The binder covered a run of β-strands on the HPr-rel-A system PqqD family peptide chaperone from Haliea, together with the adjoining loops and helices, a surface that mixes hydrophobic and charged side chains.

The target sequence was: MMHGWQLTSHDTLILEEVGDCVAVYSSATGETHLLDALPAEVLSCLSSGACLTHLELAVAVAEVADEPWENWQPQVCNVLERLASMQLVERFAR

The starting design, an 89-residue minibinder, was: KNKKKLLGFLGVEDLEEEIPVNVKIAARFLQLIPYSDEELKKIGEKFADLLKKFLIELFDMEAESKVEVEYDENGEIFINIFLHIRKLN

In silico complex, binder last:
Amino acid sequence: MMHGWQLTSHDTLILEEVGDCVAVYSSATGETHLLDALPAEVLSCLSSGACLTHLELAVAVAEVADEPWENWQPQVCNVLERLASMQLVERFAR
Amino acid sequence: KNKKKLLGFLGVEDLEEEIPVNVKIAARFLQLIPYSDEELKKIGEKFADLLKKFLIELFDMEAESKVEVEYDENGEIFINIFLHIRKLN
């Protein structure tokens, strides 16, 4: 079964670029996290309230990187699990 | 307006009085890409400078800052930005 991913429910994320990184404040946890470009891009793709599979996210990332989306699938999966451990994203059954 | 953004990062609901604030940034994800303590401190200083700019522009307040890199008992990395915020005058 393929799940979608979305921003954590009942949270407001506040993002600010800091050099080559992005600082993200989560109102639900009261925590601020420093993210590299890939996890920041994944969060950006979800910021519209979208629920996207890891494949859809890999496609979106690959368009920016000008590479085949298949090359990005493992990295996006890893990023999503890490973002979930930070309580910034959650799985959603579609 | 960026007022809500600044208040969110500072972890306060309002800035009407002189206050000390600790902005603590979790850098757990960056542990996959090795950053030196010096690089982490520079990132923190850049963020502190940005926060100071917002404080002046949005609230007519200034701050002095100190940035420290901290490791907890699990080896997780945090950047602490200590701000002492006061009114301009």

Each trial applied several swaps to the baseline, meaning the best design up to that point. All structures and outcomes came from computation, and none was measured experimentally.

After Arg28Gln and Ile43Leu, the first trial, predicted affinity was about level with the baseline. In the binder's first strand, Gln28 gave up the salt bridge to target Glu31 but kept a backbone hydrogen bond to target Arg82. In its second helix, Leu43 still met target Leu34 and also reached Cys21. The salt bridge appeared dispensable, or was offset by the added packing. Neither swap was kept.

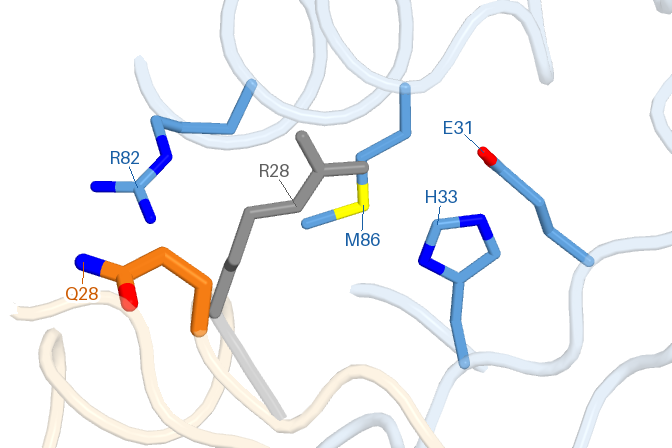
Arg28Gln near target Glu31 and Arg82, with the old side chain in gray, the new one in orange and target residues in blue. In every panel, a dashed line is a polar contact in that particular model; the text counts only contacts that most of the models share.

Under Phe9Met and Phe29Trp, the modelled interface became weaker. Phe9, in the binder's first helix, had lain across target Ile14, Glu16, Ala23, Tyr25 and Thr32, whereas methionine reached only Ile14 and Tyr25. In the first strand, Trp29 retained the contacts with target Leu35, Pro39, Val79, Arg82 and Met86 and added Leu83. Losing the broad ring at position 9 was a plausible cause, although polar links to target Glu16 and Asp36 also disappeared.

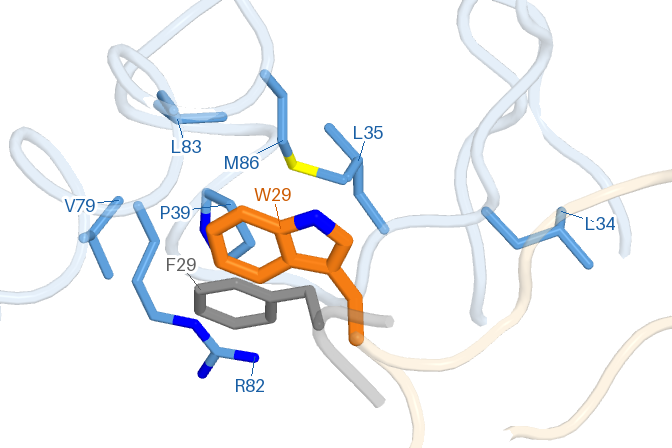
Phe29Trp among target Leu35, Pro39, Val79, Arg82, Leu83 and Met86.

Phe29Lys with Leu50Pro was a large predicted loss for binding, and the binder could not be placed reliably. Lysine brought a charge to a mostly hydrophobic pocket, while proline, replacing a leucine that had rested on target Glu16, probably disturbed the binder's second helix. Either might have sufficed.

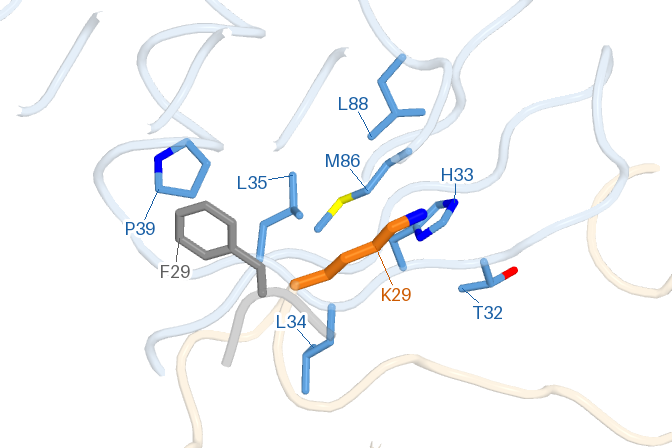
Phe29Lys laid onto the earlier design's pose, near target Leu35, Pro39 and Met86.

The Lys5Leu and Phe54Tyr swaps seemed to do little for predicted binding. Leu5, in the first helix, stayed against target Ile14 but lost the salt bridge to Glu16, while Tyr54, in the second, gained a hydrogen bond to that same glutamate. One polar contact may have replaced the other, and the baseline stood.

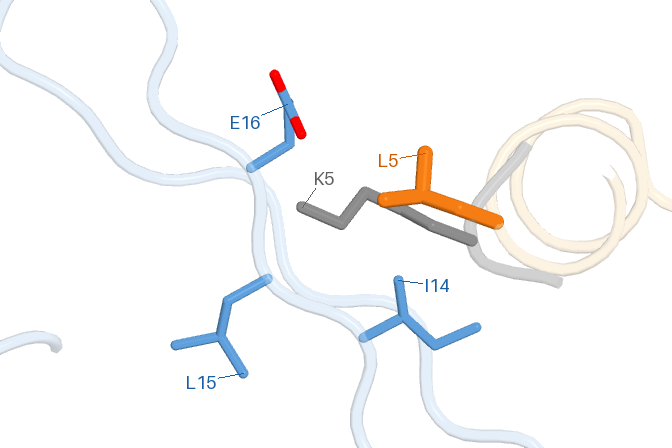
Lys5Leu beside target Ile14, Leu15 and Glu16.

Binding was computed for Lys5Phe, Phe9Trp and Arg28Ser, which together neither helped nor hurt. Binder positions 5 and 28 lost their salt bridges, but Lys1 formed one with target Glu16. Trp9 lay against target Glu16 and Tyr25 and hydrogen-bonded to Thr32, suggesting that this face could accommodate a larger ring. The swaps were not retained.

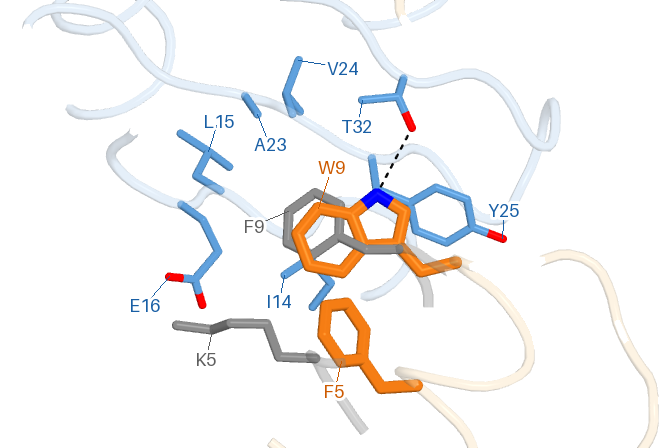
Phe9Trp and Lys5Phe with target Ile14, Glu16, Tyr25 and Thr32.

Following Lys5Glu and Leu32Ser, the binder was predicted to bind more tightly, and this variant became the baseline. Glu5 still touched target Ile14, while binder Lys1 took over the salt bridge to target Glu16 and hydrogen-bonded to the backbone of Leu15. Ser32, in a loop, relinquished leucine's contact with target Arg82.

The binder's first strand also sat differently: Arg28 paired with the backbone of target Leu34, Phe29 lay on target Cys21, Leu34 and Leu35, and Leu30 met target Pro39, Val79 and Arg82. The gain may have come from this rearrangement, but could not be assigned to either swap.

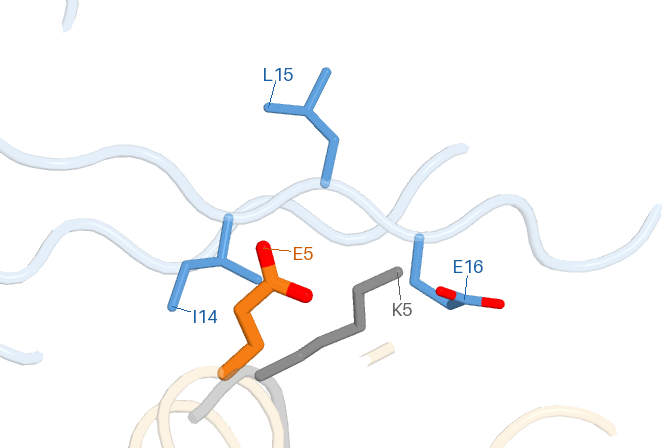
Lys5Glu beside target Ile14, Leu15 and Glu16.

After Gly8Ile, Ile25His and Lys46Phe, predicted affinity fell far below the baseline, and no dependable complex emerged. Binder Ile25, in the first strand, had covered target Thr32, His33 and Leu34, which a more polar histidine may have suited poorly. The other swaps added bulk at helical positions that had only grazed the target, so crowding was also possible.

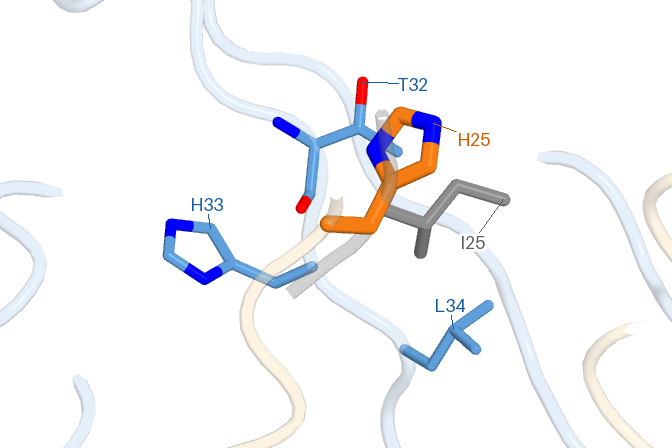
Ile25His with target Thr32, His33 and Leu34.

Under Ile25Val and Phe47Asp, the computed interface became far weaker and its geometry uncertain. Valine merely shortened a hydrophobic side chain. Aspartate, in the second helix, replaced a ring lying on target Glu16, Val18 and Ala23, and burying an acid near another acid seemed the likelier problem.

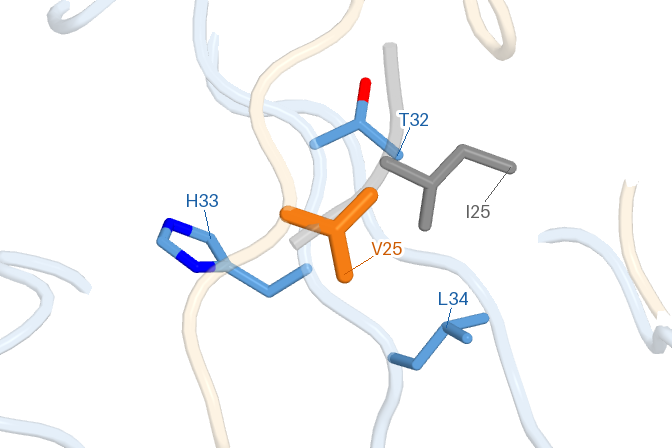
Ile25Val with target Thr32, His33 and Leu34.

The combination of Glu5Asn, Phe29Ser and Phe54Leu was a large loss for predicted binding. Ser29 hydrogen-bonded to the backbone of target Leu34 but abandoned the ring's packing on Cys21, Leu34 and Leu35, probably a poor exchange. Asn5 stayed on target Ile14, while binder Leu54 and Lys1 both lost hold of target Glu16.

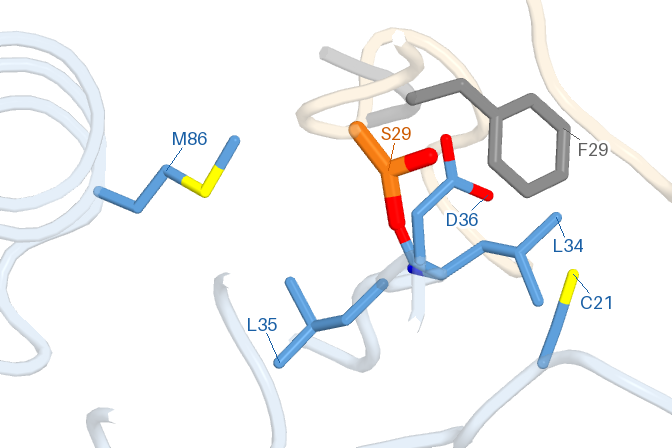
Phe29Ser near target Cys21, Leu34 and Leu35.

The Arg28Met, Phe29Leu and Leu30Lys swaps seemed to hurt modelled binding. Met28 entered the pocket between target Leu35 and the helices, Leu29 lost the packing that phenylalanine had made, and Lys30 left target Pro39, Val79 and Arg82 to lie against Asp36. Filling the pocket from position 28 apparently did not compensate for those losses.

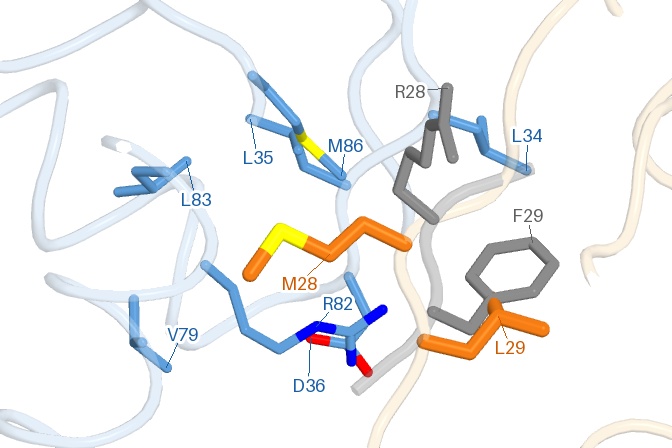
Arg28Met and Phe29Leu with target Leu34, Leu35, Arg82 and Met86.

Binding was computed for Phe9Tyr, Tyr35Phe and Phe47Arg, which hurt it severely and left no trustworthy binding mode. Binder Tyr35, in a loop, had scarcely reached target Cys21. Suspicion therefore fell on the hydroxyl and the charge introduced where two phenylalanines had covered the surface around target Ala23.

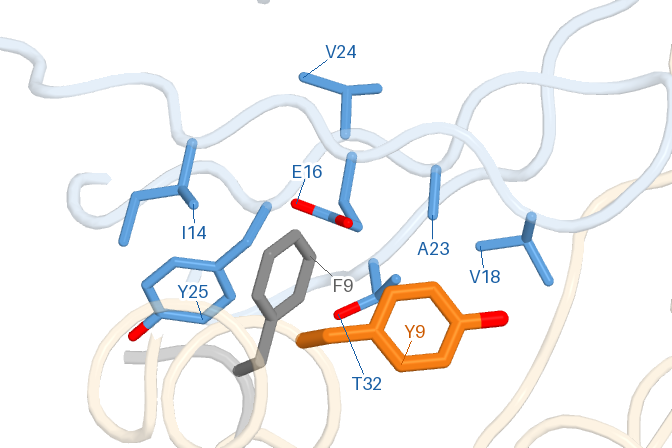
Phe9Tyr near target Ile14, Glu16, Ala23 and Tyr25.

Following Glu5Lys, Leu30Lys and Phe47Leu, the binder was expected to bind far less tightly. Lys30 lost the helical pocket and only brushed target Asp36, and Leu47 kept target Ala23 but not Glu16 or Val18. Lys5 made no lasting contact, and binder Lys1 lost its salt bridge. Thinner hydrophobic packing at two sites probably contributed.

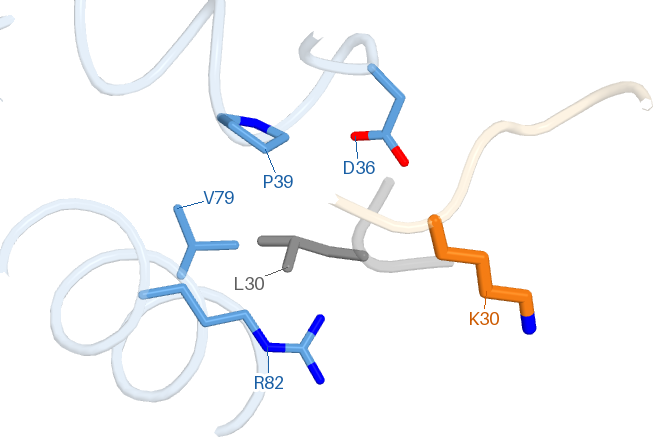
Leu30Lys with target Asp36, Pro39, Val79 and Arg82.

After Lys1Gly, Leu30Val and Ile79Val, the binder showed a large gain in predicted affinity, and all three swaps entered the baseline. Val30 formed backbone hydrogen bonds with target Leu34 and Asp36 and nestled against Leu35, Pro39, Arg82 and Met86, while binder Ala26 lost its backbone pairing. Binder Val79, in the third strand, settled on target Leu34, which isoleucine had hardly reached. Gly1 gave up the contacts with target Leu15 and Glu16. Valine's preference for β-strands may have favored the altered pairing, although the trial did not isolate it.

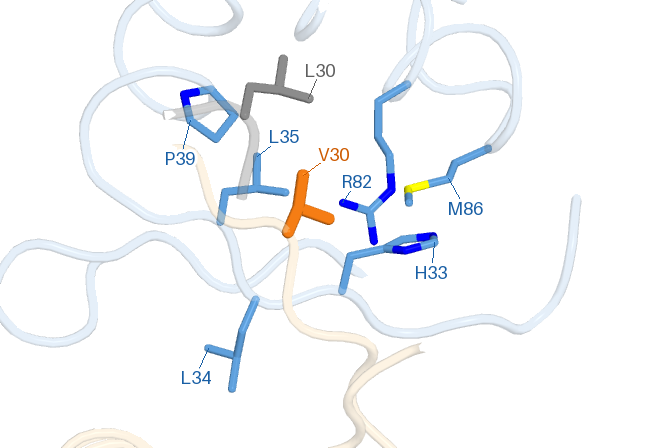
Leu30Val, with the old binder laid onto the new pose, among target Leu34, Leu35, Pro39, Arg82 and Met86.

Under Ile33Tyr and Ile43Trp, the predicted interface became weaker. In the binder's loop, Tyr33 lost a backbone hydrogen bond to target Asp36, and Trp43 kept target Cys21 but lost Leu34. The larger rings may have fitted poorly where isoleucines had sat.

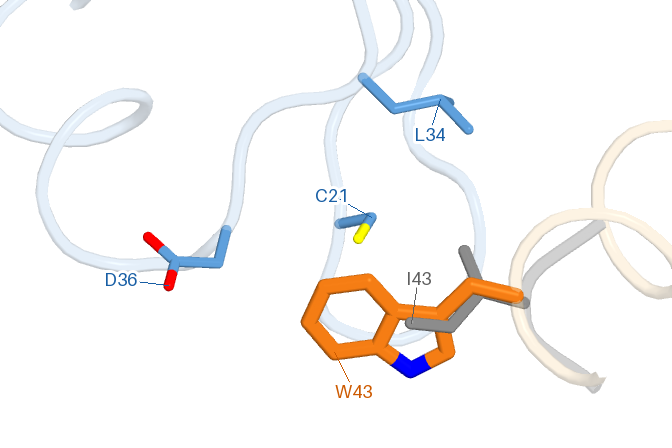
Ile43Trp near target Cys21, Leu34 and Asp36.

Ile43Val with Phe54Leu was roughly neutral for computed binding and was not carried forward. Val43 preserved the packing on target Cys21 and Leu34, while Leu54 withdrew from target Glu16. That contact thus seemed minor, which pointed toward Phe29Ser in the earlier trial containing Phe54Leu.

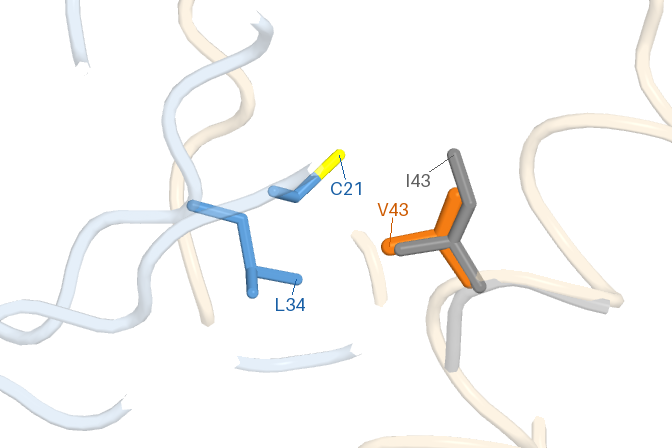
Ile43Val beside target Cys21 and Leu34.

The Glu5Lys, Phe29Tyr and Phe47Val swaps seemed to hurt predicted binding greatly. Phe47 had by then spanned target Val18, Ala23, Thr32 and Leu34, of which valine reached only Val18. Tyr29 left target Cys21 and Arg82 and hydrogen-bonded to Asp36, which binder Tyr35 released. Lys5 restored a salt bridge to target Glu16, apparently too little to offset the lost packing.

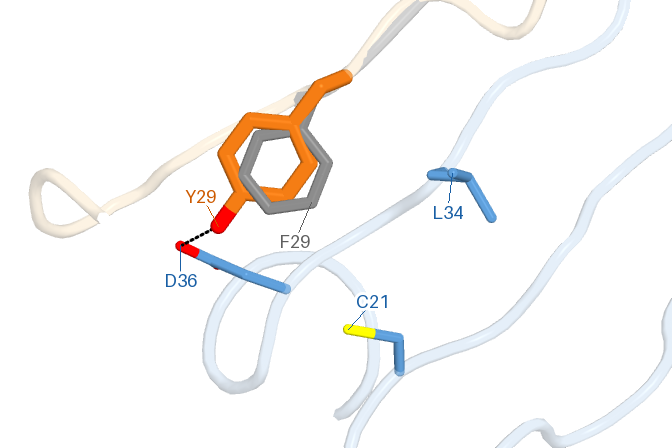
Phe29Tyr with target Cys21, Leu34 and Asp36.

Binding was modelled for Phe9Tyr, Phe29Tyr and Glu76His, which weakened it sharply. Tyr9 retained only target Tyr25, and Tyr29 merely skimmed target Leu34 and Asp36. His76, in the third strand, lost a salt bridge to target Arg82. The added hydroxyls may have unseated both rings, though their effect could not be separated from that of the lost charge.

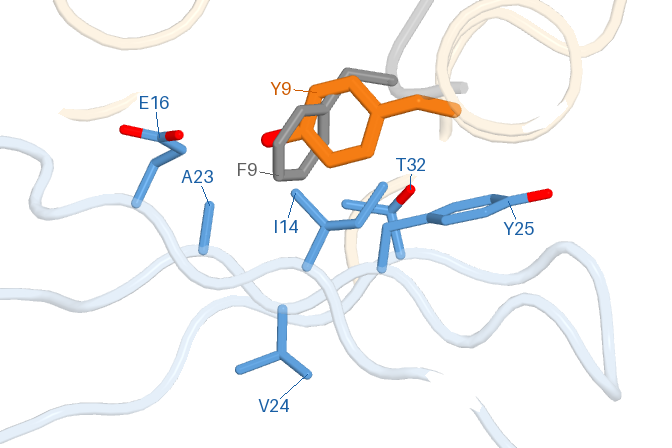
Phe9Tyr with target Ile14, Ala23, Val24, Tyr25 and Thr32.

Following Gly8Leu, Val30Phe and His84Thr, the binder was predicted to bind about as tightly as the baseline, which was retained. Phe30 kept the backbone pairing and additionally reached target Val79 and Leu83, Leu8 met target Ile14 and Tyr25, and binder position 84 stayed out of steady contact. Binder Phe9 lost target Val24, but the contacts did not clearly explain the lack of gain.

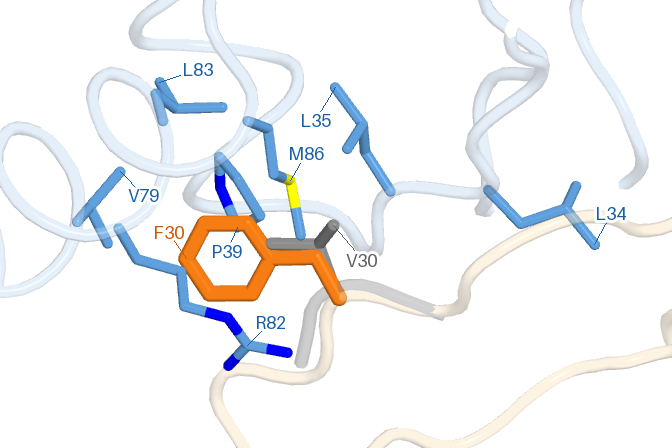
Val30Phe among target Leu35, Pro39, Val79, Leu83 and Met86.

After Phe29Glu and Glu76Gln, predicted affinity dropped steeply, and the complex could not be modelled with confidence. Glutamate put a charge where a ring had covered target Cys21 and Leu34, and glutamine removed the charge that had paired with target Arg82. Both were plausible costs.

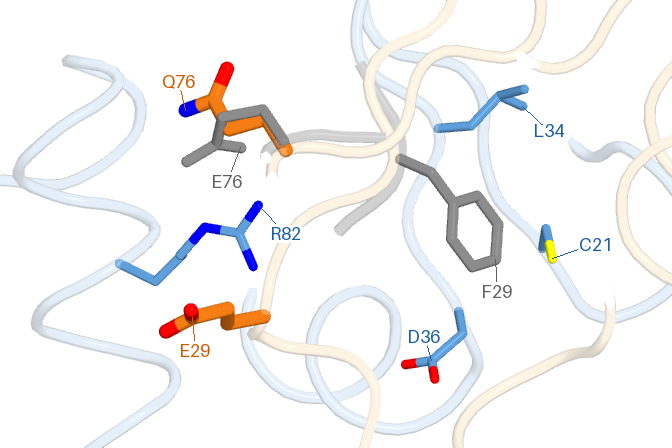
Phe29Glu and Glu76Gln laid onto the earlier design's pose, near target Cys21, Leu34, Asp36 and Arg82.

The best design overall carried Lys1Gly, Lys5Glu, Leu30Val, Leu32Ser and Ile79Val. Its interface was modelled with confidence, and its predicted binding was far better than that of the starting design.

Its sequence was: GNKKELLGFLGVEDLEEEIPVNVKIAARFVQSIPYSDEELKKIGEKFADLLKKFLIELFDMEAESKVEVEYDENGEIFVNIFLHIRKLN

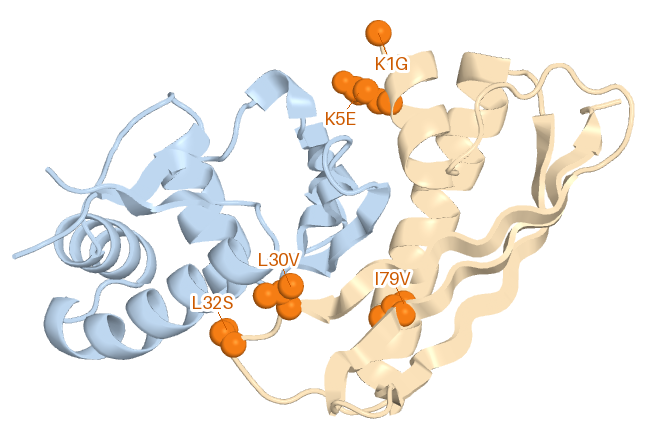
The whole final complex, with the target in pale blue, the binder in pale orange and side chains that differ from the start as orange spheres.

Taken together, the predictions favored a binder strand paired with the target backbone at Thr32, Leu34 and Asp36 through binder positions 28 and 30. Position 30 suited a hydrophobic side chain facing target Leu35, Pro39 and Met86, with valine sufficient and phenylalanine tolerated. The predictions also favored phenylalanine at binder positions 9, 29 and 47, spread over the target's strands. Every variant that replaced Phe29 or Phe47 fared worse, though always alongside other swaps, and only tryptophan replaced Phe9 without a loss. Modest aliphatic side chains at binder positions 43 and 79 completed the packing around target Leu34.

At the rim, the favored design offered Ser32 and Tyr35 to target Asp36 and Glu76 to target Arg82, whereas salt bridges from binder positions 5 and 28 appeared expendable. The predictions argued against charged or polar side chains at the hydrophobic positions, including tyrosine at 9 or 29, and against smaller side chains at 47, a bulky ring at 43 or proline in the second helix.